The starting design was a nanobody (VHH) that sat against a DUF493 domain-containing protein from Flavobacteriia, touching it with all three CDR loops. Every structure and outcome described here was computed, and none was measured in an experiment.

Target: MSEENKNQEQKTEEFYIKLKEELNKVEEFPKDFTYKFILPTDNQKIAELKKVFDGARAQFQNRESKNGKYTSITAVIYALDADQVIHYYKKAGEIEGIIML

Starting nanobody: DVQLVESGGGLVQPGGSLRLSCAASGFIFNRLIMGWFRQAPGKEREFIGAIEALSDTTYYAISERGRFTISRDNSKNTLYLQMNSLRPEDTAVYYCAAANGLTSNPRNPEEYYYWGQGTLVTVSS

Folding the sequences together gives this model.
């Protein structure tokens, strides 16, 4: 495993640790939690993202950019705690090209 | 929608200082990596530096070490670039940009999905 790969894996772990701390500071769970994602407009990737949330009974709203190159996807779930929120962030983050807002 | 708007550019004498601002909206401000780039006429966009998601950790292009400082104010959703000891070679359009908080290569402009319109900095006597 290269030095750069080890550093990226550590940065990913640190990102989610900090995200959990931030969520616990600014959110009061349980609550309806809103994710915002941006993807290149690609039906397969959009379907992959929606499949991430199959167990969460998510409500989705999609909006294409004016030129159609990107799709904004809003997902709302009833989140029990920050760990649940992070679970779905981690799975969504595996989708190539995704921006998590 | 995500919006990034730079301001603070202008004409400055060599050796002078300038602080650029980037007002951000449409996302949770500290969740993305925020970067500064510049582009001189006829050249590629050049990485200046970035600030990590969810922290105050910054890093810079080696060439800009010691002269430029990146900071942010989460309460104002604003990213800053403090530029000191300016030289004519710093003349460029300066851009702020945002990338996924998990990107593996924040020095590469292709990793950034959102860009401001740019603000012109001219360093001339």
């Amino acid at each position: 495993m290269s030095e750069e790969n080890k550093n990226q894996e550590q940065k990913t772990e640190e990102f989610y640790i900090k995200l959990k701390e931030e969520l616990n500071k600014v959110e009061e769970f349980p609550k309806d939690f809103t994710y915002k994602f941006i993807l290149p407009t690609d039906n397969q990737k959009i379907a992959e993202l929606k499949k991430v949330f199959d167990g969460a009974r998510a409500q989705f709203q999609n909006r294409e950019s004016k030129n159609g190159k990107y799709t904004s996807i809003t997902a709302v779930i009833y989140a029990l705690d920050a760990d649940q929120v992070i679970h779905y962030y981690k799975k969504a983050g595996e989708i190539e090209g995704i921006i998590m807002l | 929608d995500v919006q990034l708007v730079e301001s603070g550019g202008g004409l400055v004498q060599p050796g002078g200082s300038l602080r650029l601002s980037c007002a951000a909206s449409g996302f949770i401000f500290n969740r993305l990596i925020m970067g500064w780039f510049r582009q001189a006429p006829g050249k590629e966009r050049e990485f200046i530096g970035a600030i990590e998601a969810l922290s105050d950790t910054t890093y810079y292009a080696i060439s800009e070490r010691g002269r430029f400082t990146i900071s942010r104010d989460n309460s104002k959703n604003t990213l800053y670039l403090q530029m000191n000891s300016l030289r004519p070679e710093d003349t460029a359009v300066y851009y702020c940009a945002a990338a996924n908080g998990l990107t593996s290569n924040p020095r590469n402009p292709e990793e950034y999905y959102y860009w401001g319109q740019g603000t012109l900095v001219t360093v001339s006597s």

Residues are numbered sequentially along each chain, not by an antibody scheme. In CDR1, F27 and L32 rested on target L101, while R31 lay against target L19 and hydrogen-bonded to Y89. In CDR2, A53, L54 and S55 covered the target's helical F15, K18 and L19. CDR3 set L102 against the same helical stretch, and N100 and Y113 against target I98 and I99. Framework D1 formed a salt bridge with target R63. Each variant was built from, and compared with, the best design so far, called the template.

The mutation I28→T changed a CDR1 residue that only grazed target L101. It made no appreciable difference in silico and was not kept. The variant had no reliable pose, but so light a contact probably left little to lose.

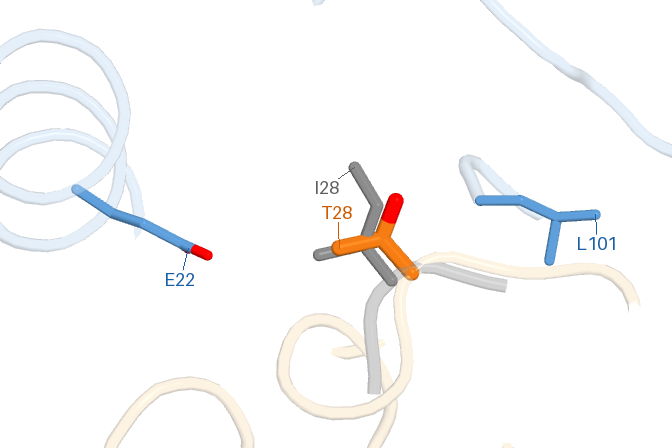
Binder I28→T near target E22 and L101, with the old side chain gray, the new one orange and target residues blue. Each close-up shows one of several predicted models, with close polar atoms joined by dashes; the text follows the consensus of the predictions, so the two can differ.

R31→K and S55→G together altered the arginine touching target L19 and Y89 and the serine resting on target K18. The pair underperformed in silico. Its placement was uncertain, and this variant alone could not apportion the blame.

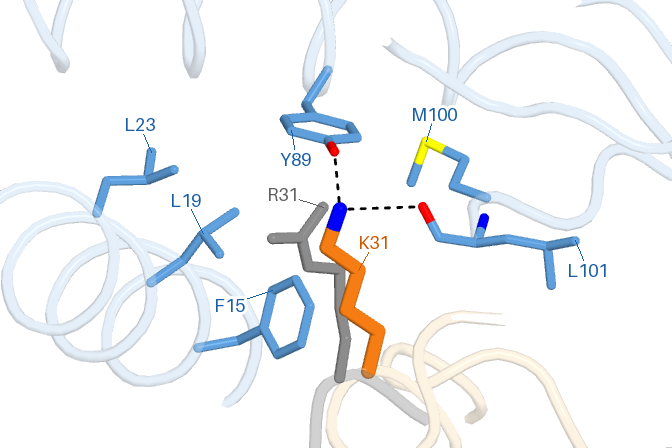
Binder R31→K among target F15, L19, L23, Y89, M100 and L101.

In CDR3, Y114→W enlarged a ring that brushed target I38 and I99. The prediction was essentially unchanged, so the template stayed. No dependable pose emerged to show whether the larger ring found anything to cover.

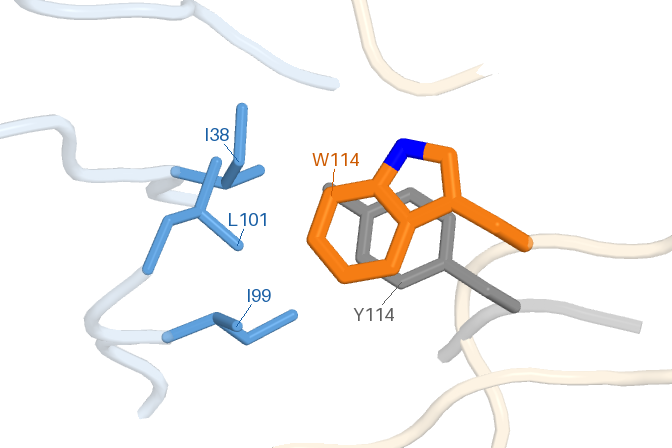
Binder Y114→W beside target I38, I99 and L101.

Also in CDR3, T103→D and S104→Q replaced a threonine with no stable target contact and a serine that skimmed target Q8. Together they were expected to hurt. The variant could not be placed reliably, and those sparse original contacts did not explain the loss.

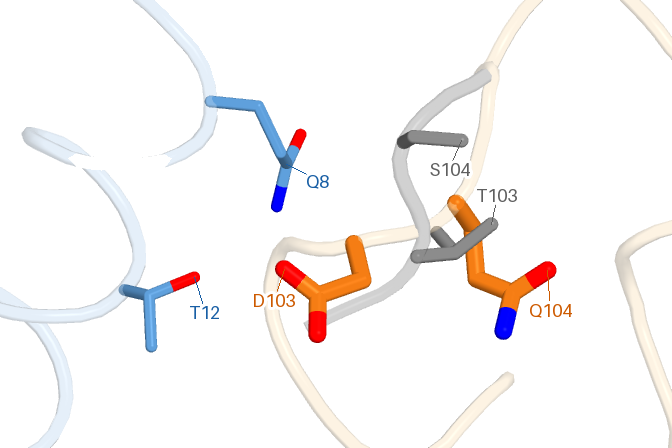
Binder T103→D and S104→Q, overlaid near target Q8 and T12.

N30→S shortened a CDR1 residue that just reached target E22, while Y114→D removed the ring near target I38 and I99. This variant came out about level with the template and was set aside. S30 hydrogen-bonded to target E22, and D114 made no lasting contact. A gain and a loss may have cancelled, or both may have mattered little.

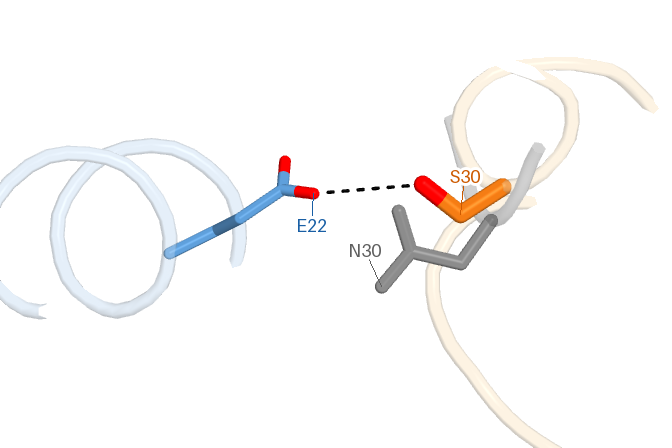
Binder N30→S next to target E22.

S55→D put a negative charge on the CDR2 residue lying against target K18. It was expected neither to help nor to hurt, and was not retained. D55 still leaned on the lysine, and the backbone of binder T103 gained a hydrogen bond to target K11. Bringing opposite charges together had produced no salt bridge.

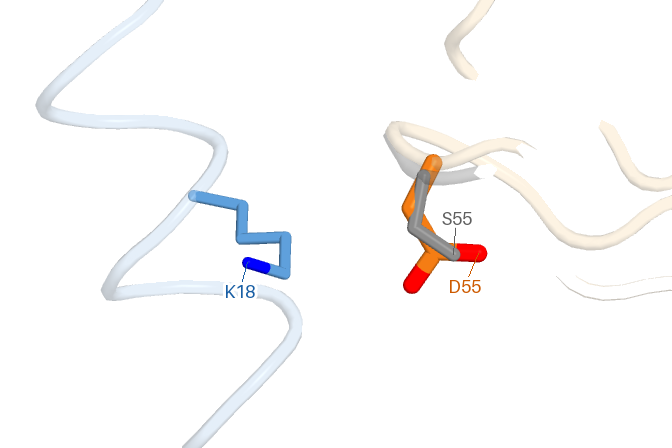
Binder S55→D next to target K18.

Another variant combined N30→D, close to target E22, with R31→G, at the contact with target L19 and Y89, and T103→I, which lacked a steady partner. It underperformed in silico and gave no trustworthy pose. Deleting the arginine side chain and placing an acid near a glutamate were both plausible costs.

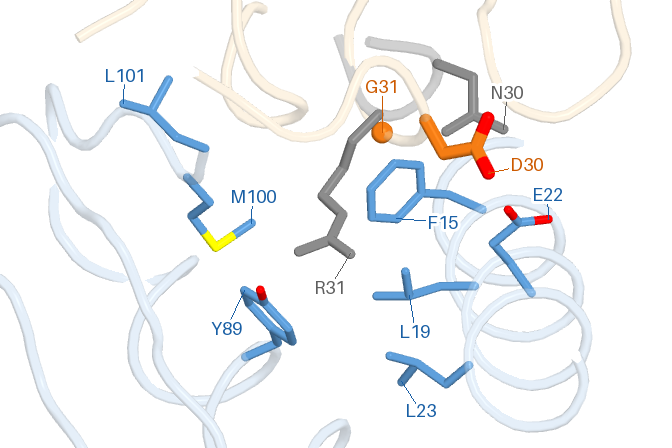
Binder R31→G and N30→D, overlaid near target F15, L19, E22 and Y89.

R31→W put a bulky ring at that same contact, and N100→I replaced the CDR3 asparagine that hydrogen-bonded to the backbone of target I98. The combination was expected to hurt. Its contacts were unresolved, though an isoleucine side chain cannot hydrogen-bond and tryptophan lacks arginine's flexible reach.

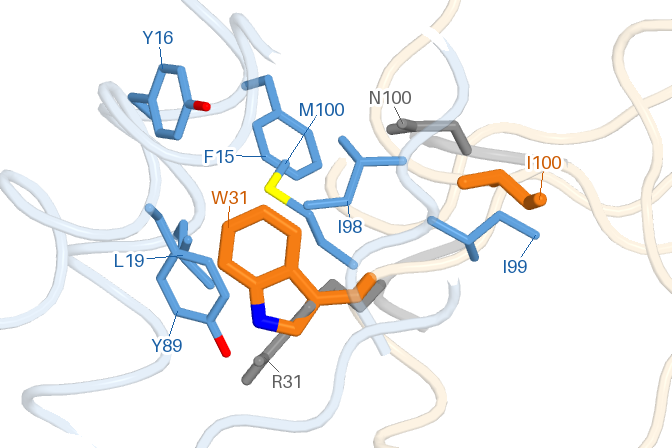
Binder R31→W and N100→I, overlaid near target L19, Y89, I98 and M100.

R31→K was then made alone, keeping a positive charge beside target L19 and Y89. It underperformed the template in silico. No clear pose was available, but charge alone seemed insufficient: arginine's flat guanidinium group offers packing and hydrogen-bond geometries that lysine does not.

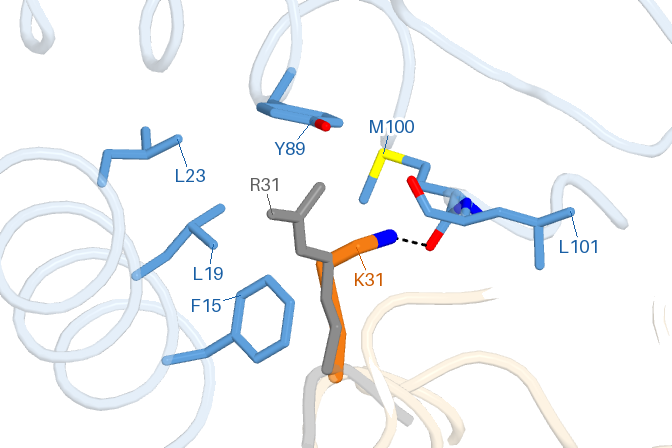
Binder R31→K with target F15, L19, L23, Y89, M100 and L101.

L102→E changed the CDR3 leucine that nestled against target T12, F15 and Y16 and whose backbone hydrogen-bonded to target Q8. The mutation was expected to hurt. Although its geometry remained uncertain, a carboxylate probably suited this largely aromatic patch poorly, since burying it means shedding water.

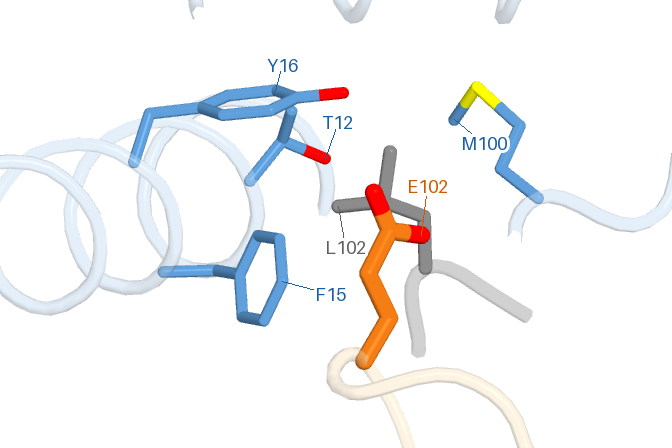
Binder L102→E beside target T12, F15, Y16 and M100.

N30→S, L54→F and N100→D changed one residue in each loop. N30 had grazed target E22, L54 had covered target F15, K18 and L19, and N100 had bonded to the backbone of target I98. The variant outperformed the starting design in silico and became the template, carrying all three mutations forward.

The pose shifted. S30 hydrogen-bonded to target E22, F54 extended the leucine's footprint to that glutamate, and D100 lay against target M100 and bonded to its backbone. Binder V2, I28 and R31 gained packing against target K36, L23 and F15, respectively, while R31 lost its bond to target Y89. A broader ring may have fitted the helix better, but this variant isolated no single mutation.

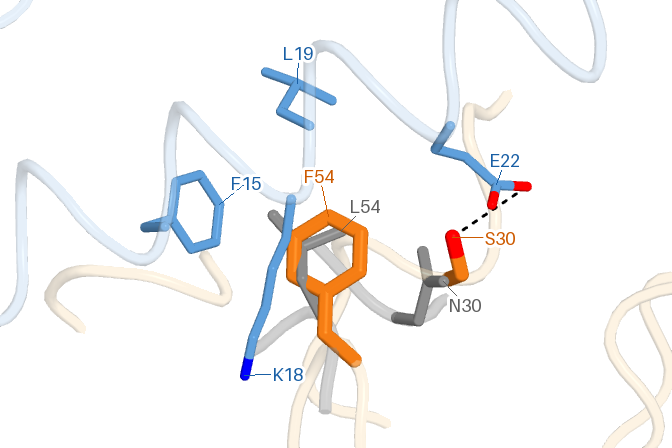
Binder L54→F and N30→S against target F15, K18, L19 and E22.

I28→T was repeated on this template, where the isoleucine now pressed against target L23 and F33. It underperformed by a wide margin in silico, with no reliable pose. The shift had apparently given a peripheral residue a hydrophobic role that the smaller, polar threonine could not fill in this setting.

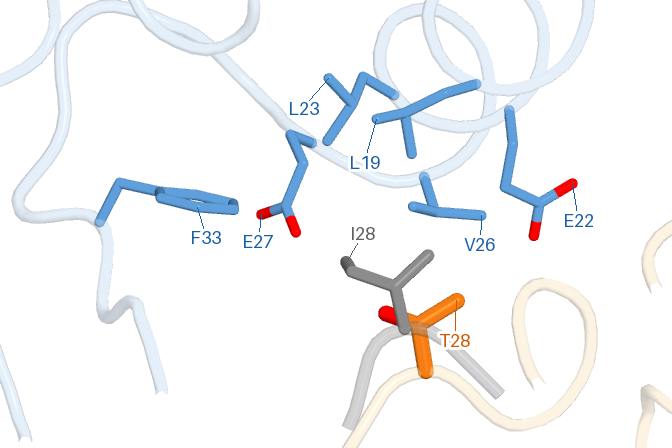
Binder I28→T near target L19, E22, L23, V26, E27 and F33.

S55→G removed a CDR2 side chain that no longer touched the target consistently. This was expected to hurt. G55 likewise made no steady contact, and binder S30 gained packing against target E22, so the contacts did not account for the decline.

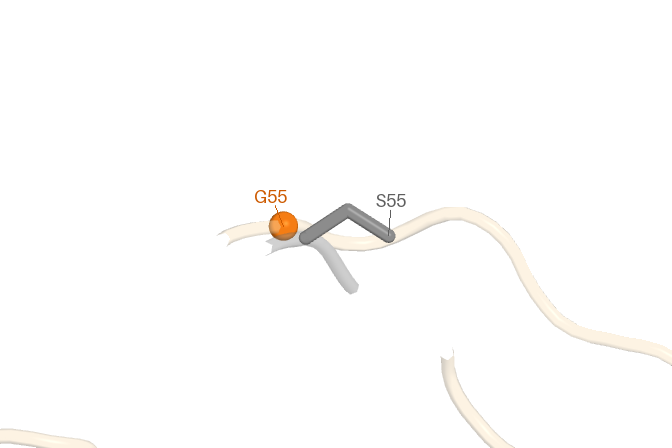
Binder S55→G, with no target residue close enough to draw.

D100→R, L102→I and Y113→D altered CDR3 together. D100 had held target M100, L102 had covered target T12, F15 and Y16, and Y113 had rested on target I38, Y70 and I99. In silico the variant underperformed severely and could not be placed with confidence. Charge reversal, altered branching and loss of a ring could each have contributed.

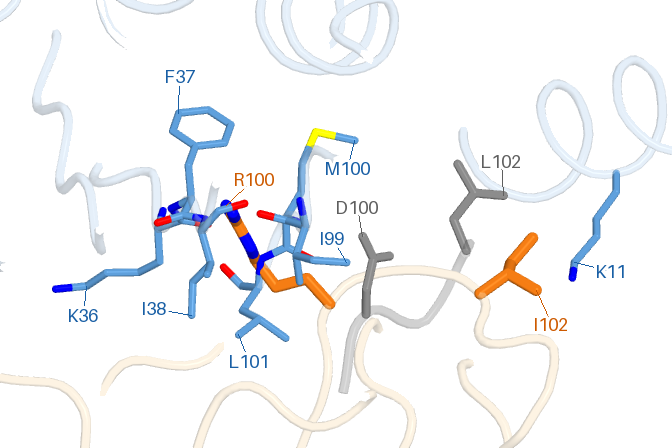
Binder L102→I and D100→R, overlaid near target K11, K36, I38, I99 and M100.

L102→I alone changed only the shape of the side chain against target T12, F15 and Y16. It was expected to hurt greatly. The new contacts were uncertain, but isoleucine branches closer to the backbone, which may have spoiled the fit or the loop's conformation.

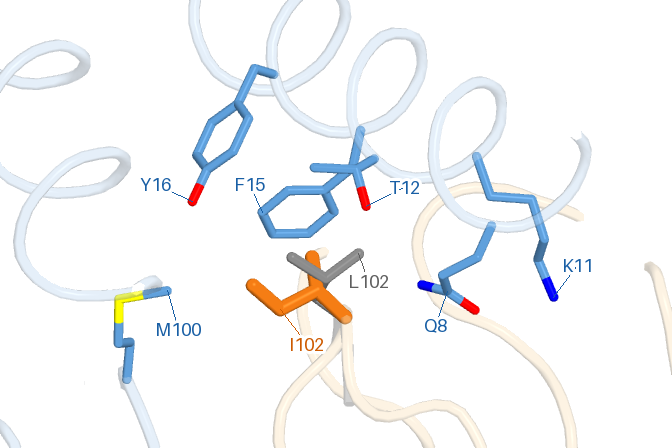
Binder L102→I beside target Q8, K11, T12, F15, Y16 and M100.

F54→Q exchanged the ring spanning target F15, K18, L19 and E22 for a polar amide. The result underperformed heavily in silico and had no settled pose. Glutamine presumably could not replace the broad nonpolar surface laid against the helix.

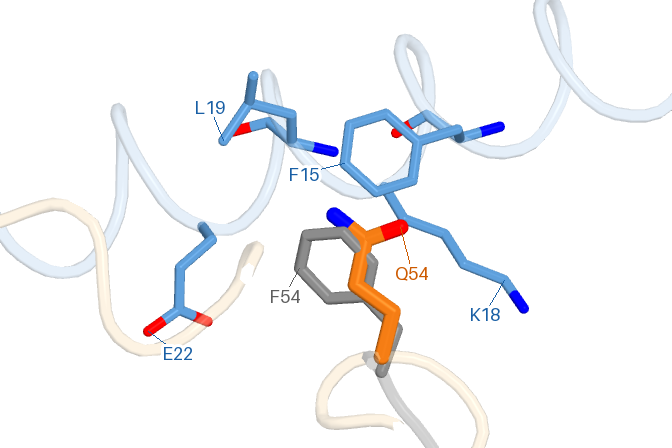
Binder F54→Q, overlaid near target F15, K18, L19 and E22.

F54→L restored the original leucine on that helical patch, leaving binder S30 and D100 in place. The reversion was expected to hurt a great deal. Although it yielded no dependable pose, it isolated phenylalanine as important to this template, suggesting that size or aromatic shape mattered beyond hydrophobicity.

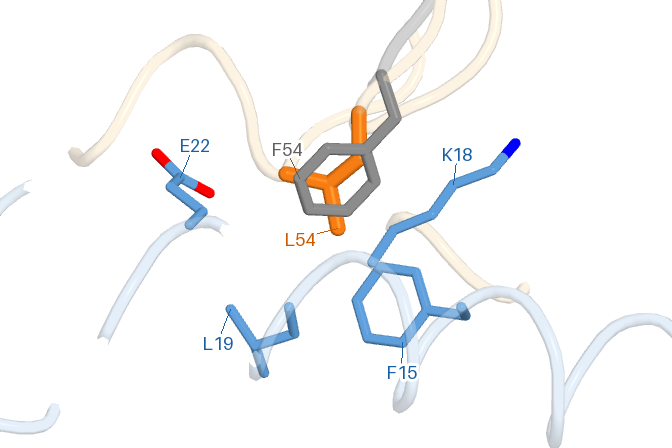
Binder F54→L against target F15, K18, L19 and E22.

I28→T and L32→A shrank two CDR1 residues, one lying on target L23 and F33 and the other on target L101. The pair outperformed the template in silico, and both mutations were carried forward. T28 only brushed target L19, E22 and L23, A32 scarcely reached target L101, and binder L102 lost its packing on target Y16, so the contacts did not explain the gain. Since I28→T alone had fared so poorly on the same template, L32→A made the difference, perhaps by giving the loop room to settle. It was never tested without T28.

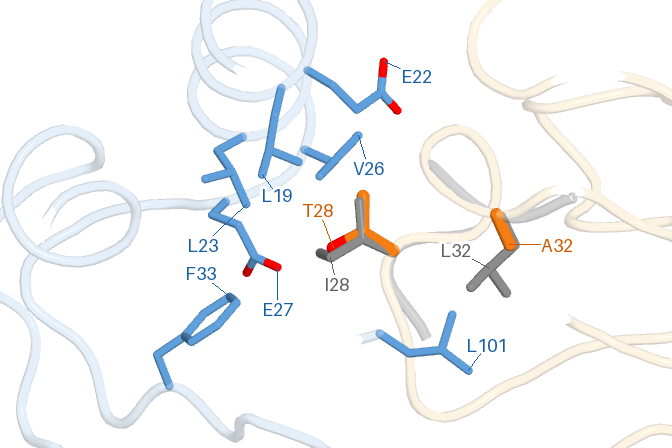
Binder I28→T and L32→A near target L19, E22, L23, F33 and L101.

S55→G was made on the updated template, where the serine still lacked a steady target contact. Here it outperformed in silico and was kept. G55 itself found no partner, but neighboring D56 formed a salt bridge with target K18, and binder T28 gained packing against target F33 and a hydrogen bond to Y89. A salt bridge from binder D1 to target K36 was lost, as was the bond from S30 to target E22. Glycine's backbone freedom may have allowed an adjustment that paid off only after CDR1 had changed.

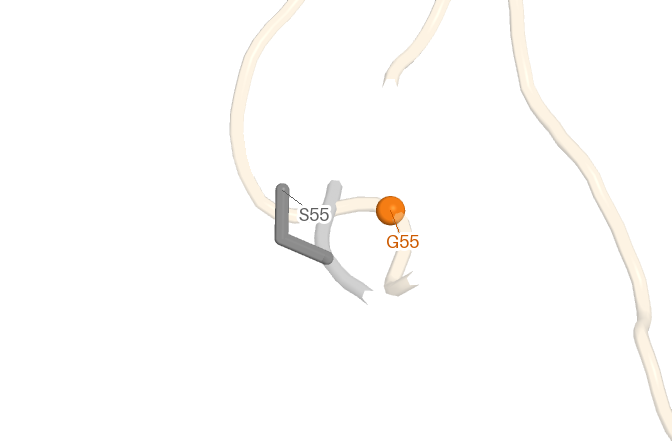
Binder S55→G in an overlay, with no target residue close enough to draw.

That variant was the best overall, carrying I28→T, N30→S, L32→A, L54→F, S55→G and N100→D. It far outperformed the starting design in silico, although its interface was predicted with only moderate confidence.

Final nanobody: DVQLVESGGGLVQPGGSLRLSCAASGFTFSRAIMGWFRQAPGKEREFIGAIEAFGDTTYYAISERGRFTISRDNSKNTLYLQMNSLRPEDTAVYYCAAADGLTSNPRNPEEYYYWGQGTLVTVSS

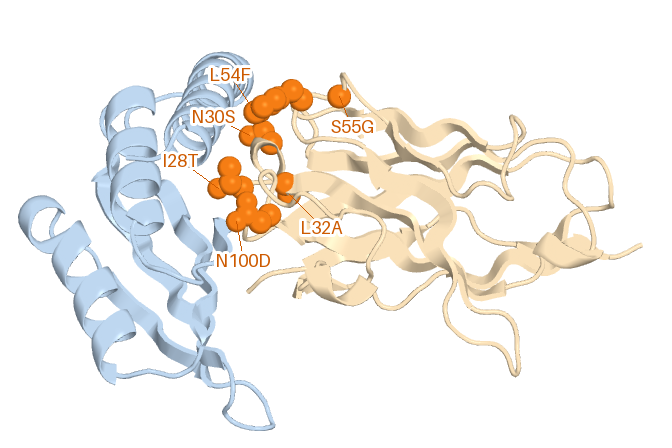
The whole final complex, with the target pale blue, the binder pale orange and side chains that differ from the start as orange spheres.

Against this target, the predictions favored a binder that covered the helix around target F15 with well-fitted nonpolar side chains: phenylalanine at binder position 54 and leucine at 102. They favored arginine at 31, which finally lay against target F15, Y89, M100 and L101 and hydrogen-bonded to Y16 and the M100 backbone. Polar residues surrounded this core, with binder T28 meeting target Y89, D100 meeting target M100, D56 meeting target K18, and framework D1 and N74 meeting target R63 and E22. Binder V2, Y113 and Y114 covered the target's strand residues K36, I38, I99 and L101.

The predictions disfavored lysine at binder position 31, isoleucine or glutamate at 102, and glutamine or a return to leucine at 54, so even conservative swaps at these positions were costly. Smaller residues at 28 and 55 were favored only in context: threonine at 28 alongside alanine at 32, and glycine at 55 once both were in place.